Reading a Designed Interface: A Small Helical Binder on a Bacterial TPR Domain

The target is a MalT-like TPR region domain-containing protein from Bacteria, and the binder is a minibinder of 70 residues. The structures and the binding outcomes here are all computed; none has been measured.

Target sequence: MSKRIEPKRKTPLEILRDLRDGHQEASGQGPVEAQRYLEKVLSSQHSLPNAVKFFAYDFLVEASYLAGEAERCLEAIAAAQRYLPSAQEETGREIQDYLPELRFCERGIGLLADSGEIEQALALCDQALELGLGRAYESKRQSLERRL
Starting binder sequence: DPFIEFMYRIFRALGRLARRAGRSSREVEEAAIRMARRSEERGLISASDAEELIRYVRETVRREEERDDQ

In silico complex, binder last:
Amino acid sequence: MSKRIEPKRKTPLEILRDLRDGHQEASGQGPVEAQRYLEKVLSSQHSLPNAVKFFAYDFLVEASYLAGEAERCLEAIAAAQRYLPSAQEETGREIQDYLPELRFCERGIGLLADSGEIEQALALCDQALELGLGRAYESKRQSLERRL
Amino acid sequence: DPFIEFMYRIFRALGRLARRAGRSSREVEEAAIRMARRSEERGLISASDAEELIRYVRETVRREEERDDQ
């Protein structure tokens, strides 16, 4: 028996949690189902916060990568890159709680390097290090530098 | 504009990866058009930037096909 009236408008953090939960469920059914869910979220909601868009596109990067769809993966990487500065402004410290789960740098580095765009792959390594995603990107950076 | 420079590299990567996967020039151009139009609809790029990116991919694919025919 609850008499509390839920807030009319969810906070960005509440929307992010809903997004993560829905993504986890769809991912359990497969990467194509994850893509379908994420595209529905991105297309059907009118004023998603930029932070939510960023994380939805980051999830879409991984789902598209696992589905073997390089075109959609690149598209999602570009979108994530576009929304990242706004997401950092909107969430501040909260984006750090999600940093270990981010995939767009790793997948972007791989696809860009495979295509011969080594300088851009290096730039994403630098970005990953700046974001604090892990020291493994230092080794990846050194490996890519040898391919220049 | 760093983001537009990034988009050029994304579109180059798209073309090269699609060609290595065996896609025809028409399939690569169609993929570039889809990506450019979706990016425009989502507010990531302007309409004029979308047109320039599409033209760039078309020219790049054409140049690579000419080189491969040599």
């Amino acid at each position: 028996m609850s008499k509390r009236i839920e807030p009319k408008r969810k906070t960005p953090l509440e929307i992010l949690r809903d997004l993560r939960d829905g993504h986890q469920e769809a991912s359990g059914q497969g990467p194509v189902e994850a893509q379908r869910y994420l595209e529905k979220v991105l297309s059907s909601q009118h004023s998603l916060p930029n932070a939510v868009k960023f994380f939805a596109y980051d999830f879409l990067v991984e789902a598209s990568y696992l589905a073997g769809e390089a075109e959609r993966c690149l598209e999602a990487i570009a979108a994530a890159q576009r929304y990242l500065p706004s997401a950092q402004e909107e969430t501040g410290r909260e984006i750090q709680d999600y940093l270990p789960e981010l995939r767009f740098c790793e997948r972007g580095i791989g696809l860009l390097a495979d295509s011969g765009e080594i300088e851009q792959a290096l730039a994403l390594c630098d970005q990953a290090l700046e974001l604090g995603l892990g020291r493994a990107y230092e080794s990846k950076r050194q490996s890519l530098e040898r391919r220049l | 504009d760093p983001f537009i420079e990034f988009m050029y590299r994304i579109f180059r990567a798209l073309g090269r990866l699609a060609r290595r996967a065996g896609r025809s020039s028409r399939e690569v151009e169609e993929a570039a058009i889809r990506m450019a139009r979706r990016s425009e609809e989502r507010g990531l790029i302007s309409a004029s930037d979308a047109e320039e990116l599409i033209r760039y991919v078309r020219e790049t694919v054409r140049r690579e096909e000419e080189r491969d025919d040599q």

Consider the site first. The target offers a mostly helical surface that mixes two characters. Leu74, Ala78, Leu111 and Leu124 are greasy, while Glu39, Glu71, Glu75, Asp114 and Glu117 carry negative charge. Tyr57, Arg82 and Tyr83 add aromatic and positive groups. In the starting model, the binder's helix 1 supplies Phe3, Phe6, Met7, Ile10 and Leu17 as nonpolar contacts, with Arg9, Arg12 and Arg16 near Glu117. Its helix 2 places Arg34, Met35, Arg38 and Arg42 near the target's Glu71, Glu75 and Glu39, and Leu44 follows in a loop. Each round below changes the best design so far and is compared with it.

1. Problem: Binder Leu17, on helix 1, rests against target Leu111, Asp114 and Ser115. What happens with the change Leu17 to Phe? Solution: The predicted effect is strongly negative, and Leu17 stays. Phe17 keeps all three neighbors and adds Ala70 and Leu74, while Arg20 gains a salt bridge with Asp114. Elsewhere Met7 loses Ala78 and Met35 loses Glu71. The longer contact list does not explain the result; perhaps the bulkier aromatic ring is simply too large here.

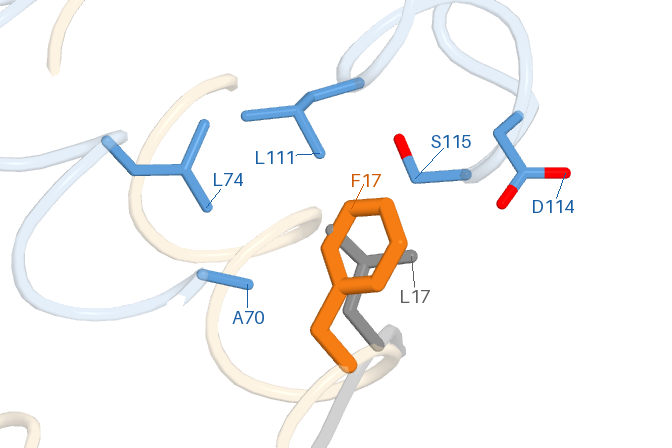
Binder Leu17 to Phe beside target Ala70, Leu74, Leu111, Asp114 and Ser115, with the old side chain gray, the new one orange and the target's residues blue. Here and below, any dashes link polar atoms that lie close in one sampled model; some don't hold up in repeat predictions, and the text doesn't count them.

2. Problem: Two changes arrive together, Arg20 to Asn on helix 1 and Met35 to Glu on helix 2. Arg20 hydrogen-bonds to the backbone of target Asp114, and Met35 lies against Glu71, Leu74 and Glu75. Can both be replaced? Solution: The predicted effect is strongly negative, so neither is kept. The model gives no reliable placement for the variant, and its new contacts cannot be read. A likely contributor is that Glu35 would bring negative charge towards two glutamates, but the pair was not separated.

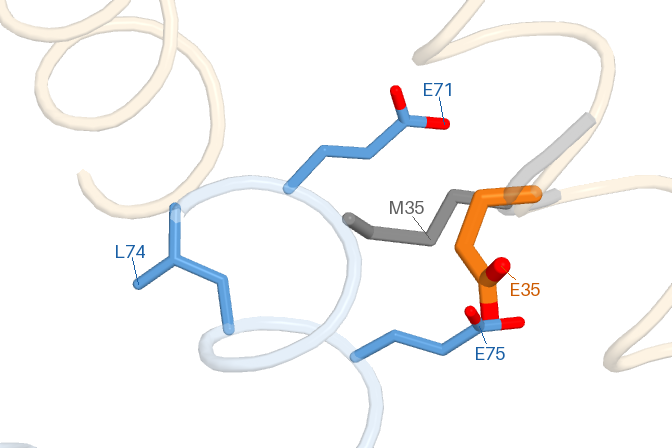
Binder Met35 to Glu, laid onto the earlier design's pose, near target Glu71, Leu74 and Glu75.

3. Problem: On helix 1, Phe6 touches target Ala78, Gln81 and Gln120; on helix 2, Arg34 forms a salt bridge with Glu71. How does the design fare with Phe6 to Leu and Arg34 to Met together? Solution: Strongly negative is the predicted effect, and both original residues remain. Again the modelled complex is too uncertain to show what replaces the old contacts. Met34 cannot supply the positive charge that paired with Glu71, which may matter, though the blame cannot be divided between the two changes.

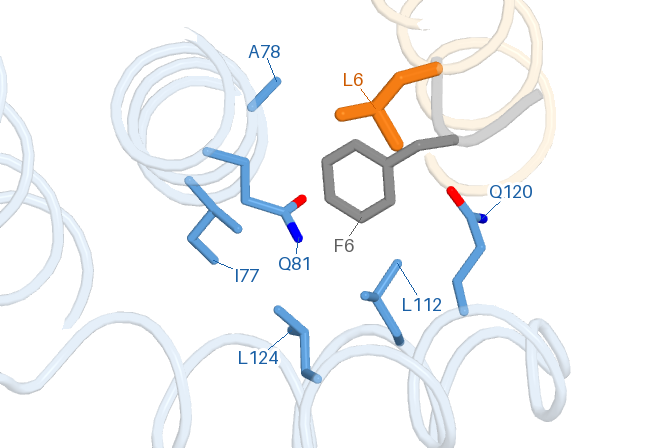
Binder Phe6 to Leu near target Ile77, Ala78, Gln81, Leu112, Gln120 and Leu124.

4. Problem: Met35 returns, this time alone. If this flexible helix 2 side chain, set against target Glu71, Leu74 and Glu75, undergoes the change Met35 to Phe, what follows? Solution: The predicted effect is strongly negative, and Met35 stays. Phe35 keeps only Glu75 of the three. Leu17 also loses Leu111 and Asp114, and Met7 loses Ala78, although Phe3 gains Gln81, Leu14 gains Leu74 and Arg23 gains a salt bridge with Glu71. The rigid ring may suit this spot less well than a flexible chain.

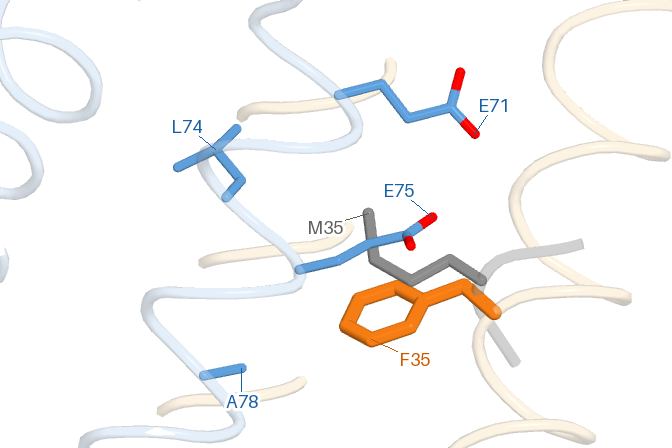
Binder Met35 to Phe near target Glu71, Leu74, Glu75 and Ala78.

5. Problem: Arg38, on helix 2, both touches target Glu75 and pairs with its charge. What does reversing the binder's charge do, with Arg38 to Glu? Solution: The predicted effect is strongly negative, and the change is dropped. No trustworthy pose emerges for Glu38, so its contacts are unknown. The plain inference is charge repulsion: a glutamate would face a glutamate where a salt bridge had been.

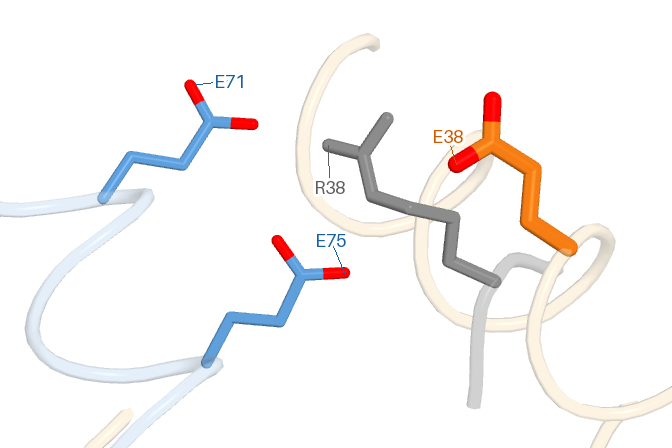
Binder Arg38 to Glu, laid onto the earlier design's pose, near target Glu71 and Glu75.

6. Problem: Now the charge at position 38 is kept, with Arg38 to Lys, but a second change comes along, Ala13 to Gly on helix 1. Ala13 makes only slight contact with target Leu74, Leu112, Ser115 and Glu117. Is the pair tolerated? Solution: It is not; the predicted effect is strongly negative, and both changes are discarded. The model is unsure how this variant sits, so the contacts offer no explanation. Glycine can loosen a helix, which may play a part, but the round cannot say which change does the harm.

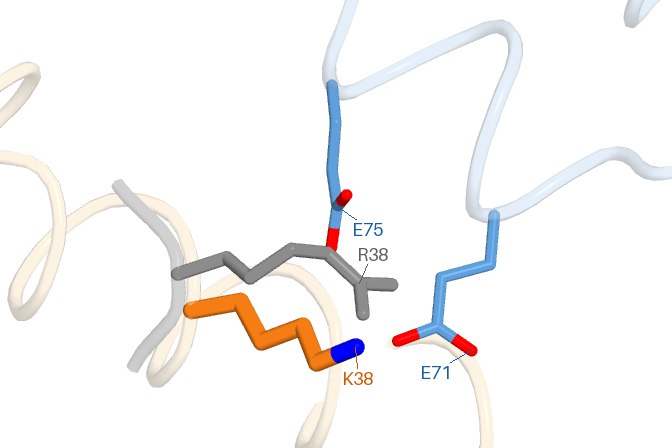
Binder Arg38 to Lys near target Glu71 and Glu75.

7. Problem: Arg9, on helix 1, touches target Glu117 and Gln120 and forms salt bridges with Glu117 and Glu119. What becomes of the design with Arg9 to Ala, which removes that charge? Solution: The predicted effect is positive, and Ala9 is carried forward. Ala9 still touches Glu117 and Gln120. Phe3 gains Gln81, and Phe6 gains Ile77 and Leu124, while Leu17 loses Asp114. Losing two salt bridges would not by itself suggest a gain; possibly a small nonpolar residue suits this spot better than a long charged one.

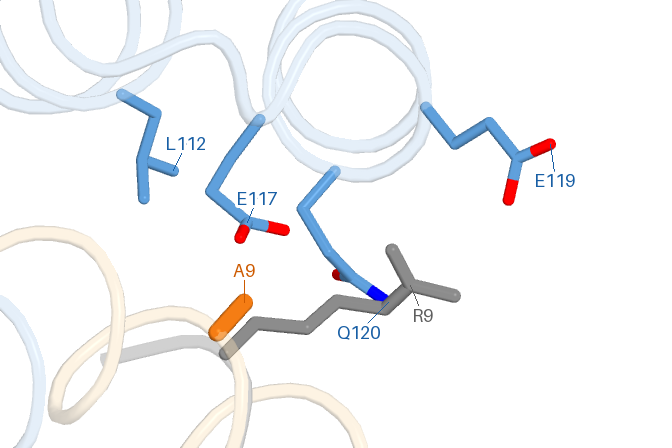
Binder Arg9 to Ala near target Leu112, Glu117, Glu119 and Gln120.

8. Problem: Arg42, on helix 2, forms salt bridges with target Glu39 and Glu75. With Ala9 in place, what does Arg42 to Asp do? Solution: The predicted effect is strongly negative, and Arg42 stays. Asp42 finds new partners, a salt bridge with Arg82 plus packing and a hydrogen bond with Tyr83. Leu14 and Leu17 gain Leu74, but Leu17 loses Leu111 and Ser115, and Phe3 loses Ala78. A probable reason is that a negative charge is poorly placed near Glu39 and Glu75.

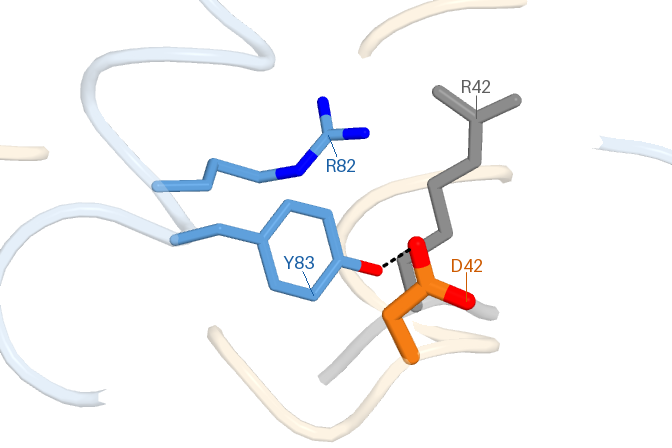
Binder Arg42 to Asp, with the old binder laid onto the new pose, near target Arg82 and Tyr83.

9. Problem: Ala21, on helix 1, has no steady contact with the target. Can a long, positive side chain find something to do there, through Ala21 to Arg? Solution: The predicted effect is neutral, and Ala21 is retained. Arg21 only grazes target Gly68 and Ala70, and Arg38 loses a salt bridge with Glu71. The added side chain gains so little contact that a flat result is unsurprising.

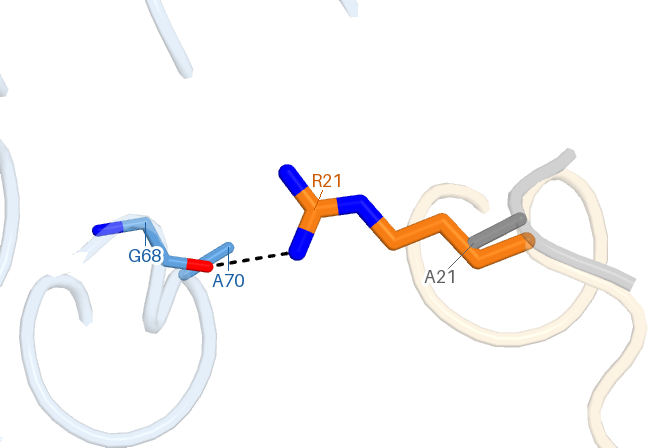
Binder Ala21 to Arg near target Gly68 and Ala70.

10. Problem: Two conservative changes come together, Arg16 to Lys on helix 1 and Leu44 to Val in the loop. Arg16 touches target Ser115, hydrogen-bonds to its backbone and pairs with Glu117; Leu44 lies against Ala79, Arg82 and Tyr83. What is the joint outcome? Solution: The predicted effect is positive, and both changes are carried forward. Lys16 keeps its Ser115 contacts but loses the Glu117 salt bridge. Val44 keeps Ala79, Arg82 and its own backbone's hydrogen bond to Arg82, but drops Tyr83. Met35 gains Leu74, Phe3 loses Ala78, and Arg38 exchanges a salt bridge with Glu71 for one with Glu39. These mixed contacts do not settle the cause, and the credit is shared.

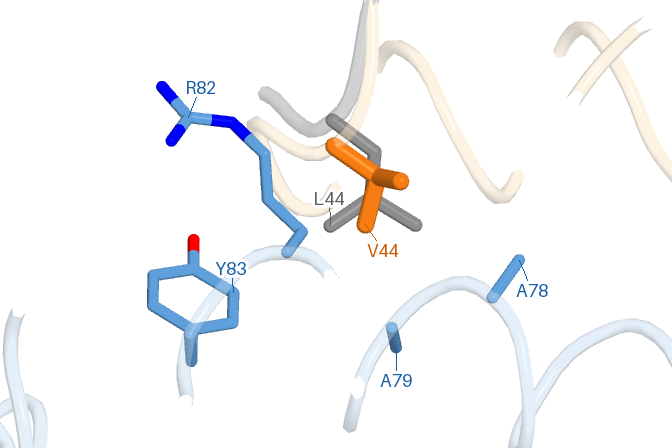
Binder Leu44 to Val near target Ala78, Ala79, Arg82 and Tyr83.

11. Problem: Does the new background, with Lys16 and Val44, alter the answer for Ala21 to Arg? Solution: No, the predicted effect is neutral once more, and Ala21 stays. This time Arg21 makes a hydrogen bond to the backbone of target Gly68, where Ala21 had no steady contact. One added polar contact at this position does not appear to shift the prediction.

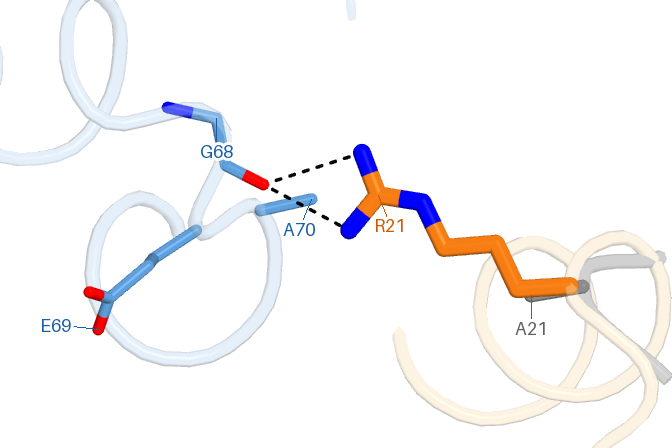
Binder Ala21 to Arg near target Gly68, Glu69 and Ala70.

12. Problem: Arg42 now pairs with target Glu39, packs against Tyr57 and hydrogen-bonds to Tyr83 through its own backbone. How does Arg42 to Asp fare in this setting? Solution: The predicted effect is plainly negative, though less severe than in the earlier background, and Arg42 is kept. Asp42 again bridges to Arg82 and hydrogen-bonds to Tyr83. Ile10 trades Leu74 for Ala78, Phe6 loses Gln120 and Met7 loses Ala78, while Leu14 gains Leu74 and Ala18's backbone gains a hydrogen bond to Glu71. Acidic charge near Glu39 remains the likeliest objection.

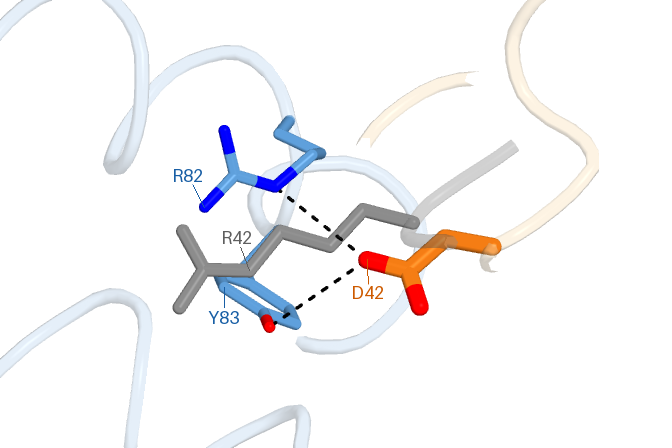
Binder Arg42 to Asp, with the old binder laid onto the new pose, near target Arg82 and Tyr83.

13. Problem: Neighbors on helix 1 change together, Arg12 to His and Ala13 to Arg. Arg12 touches and pairs with target Glu117, and Ala13 packs against Leu74. Will the interface accept both? Solution: The predicted effect is strongly negative, and neither change is kept. The variant has no dependable modelled pose. Arg13 would put a large charged group where a small nonpolar one met a leucine, a plausible problem, but His12 may contribute as well.

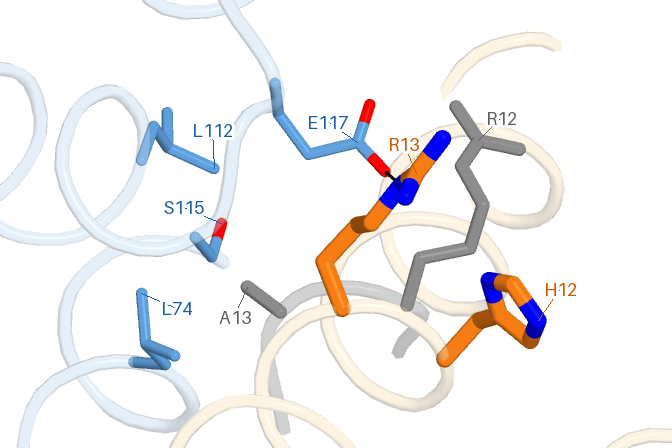
Binder Arg12 to His and Ala13 to Arg near target Leu74, Leu112, Ser115 and Glu117.

14. Problem: Met35 still lies against target Glu71, Leu74 and Glu75. What if it becomes shorter but stays aliphatic, with Met35 to Val? Solution: The predicted effect is neutral, so Met35 remains. Val35 keeps only Glu75, and Arg38 loses its salt bridge with Glu39. Those losses carry no visible penalty; a modest aliphatic side chain seems sufficient here.

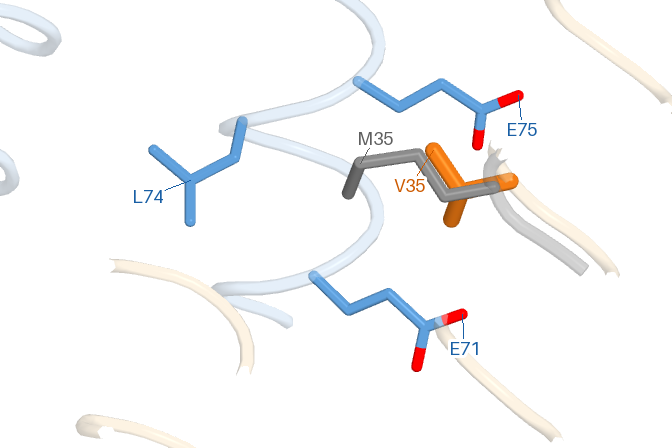
Binder Met35 to Val near target Glu71, Leu74 and Glu75.

15. Problem: Glu5, on helix 1, makes only light contact with target Gln120. Does its negative charge matter, as tested by Glu5 to Asn? Solution: The predicted effect is neutral, and Glu5 stays. Asn5 touches Gln120 just as lightly, and Val44 loses its backbone hydrogen bond to Arg82. With so little contact before or after, the charge seems to count for little.

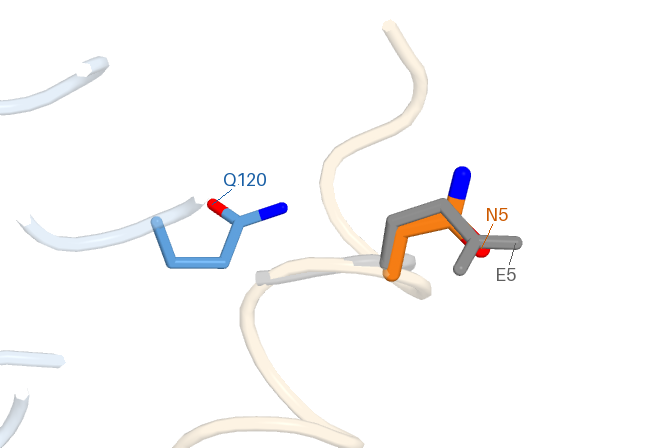
Binder Glu5 to Asn near target Gln120.

16. Problem: Do Glu5 to Asn and Met35 to Val add up to something when made together? Solution: They do not; the predicted effect is neutral, and both are set aside. Asn5 still grazes Gln120. Val35 keeps Glu71 and Glu75 but not Leu74, and Arg38 again loses Glu39. The pair behaves as each change does alone.

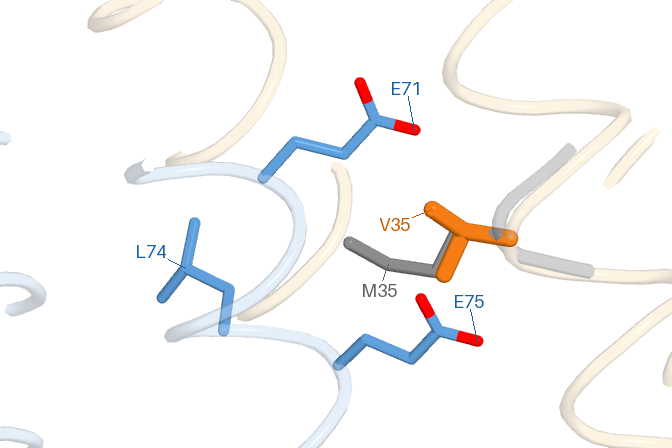
Binder Met35 to Val, from the round that also changes Glu5 to Asn, near target Glu71, Leu74 and Glu75.

17. Problem: Position 42 can also be made neutral. What does Arg42 to Asn do to the salt bridge with target Glu39, the packing on Tyr57 and the backbone hydrogen bond to Tyr83? Solution: The predicted effect is neutral, and Arg42 stays. Asn42 loses the salt bridge but keeps the other two contacts. Set beside Asp42, this suggests that avoiding negative charge matters more here than having a positive one.

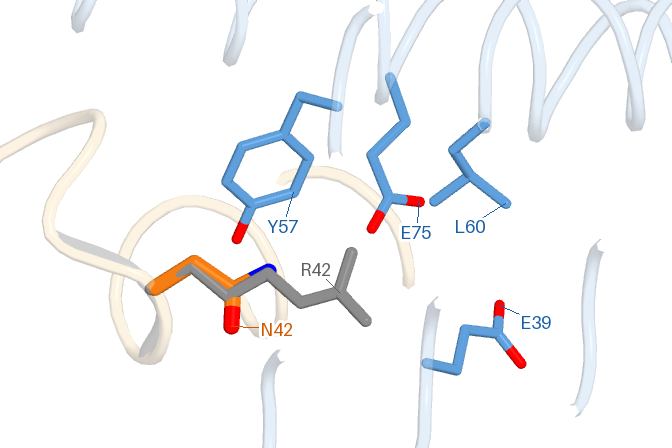
Binder Arg42 to Asn near target Glu39, Tyr57, Leu60 and Glu75.

The overall best is therefore the design from round 10, which carries Arg9 to Ala, Arg16 to Lys and Leu44 to Val. It is predicted to bind better than the start, and its modelled interface is confident.

Final binder sequence: DPFIEFMYAIFRALGKLARRAGRSSREVEEAAIRMARRSEERGVISASDAEELIRYVRETVRREEERDDQ

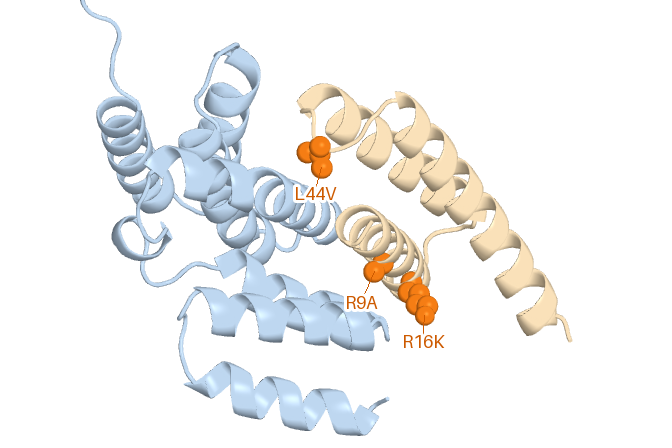
The whole final complex, with the target pale blue, the binder pale orange and the side chains that differ from the start shown as orange spheres.

What does this target want from a binder? The predictions favor a nonpolar helix 1 face, with Phe3, Phe6, Met7, Ile10 and Leu17 meeting target residues such as Leu74, Ala78, Leu111 and Leu124. Position 17 favors Leu over Phe. Position 9 favors small Ala over Arg, even beside acidic residues, so a salt bridge is not always worth keeping. Ala13 is best left alone, though both of its replacements were tested alongside other changes.

On helix 2, position 35 favors a flexible or modest aliphatic side chain, Met or Val, over Phe; Glu also looks unsuitable, with the doubt that it came paired. Position 38 favors Arg facing Glu75 and disfavors Glu, while Lys remains unresolved. Position 42 accepts Arg or Asn but not Asp. Arg12, Arg20 and Arg34 make sensible polar or charged contacts, yet their replacements were never tested alone. Lys16 and Val44 are favored as a pair. Positions 5 and 21 tolerate the changes tried and offer little to gain. Above all, the predictions advise against adding negative charge opposite Glu39, Glu71 and Glu75, and against judging a change by its number of contacts alone.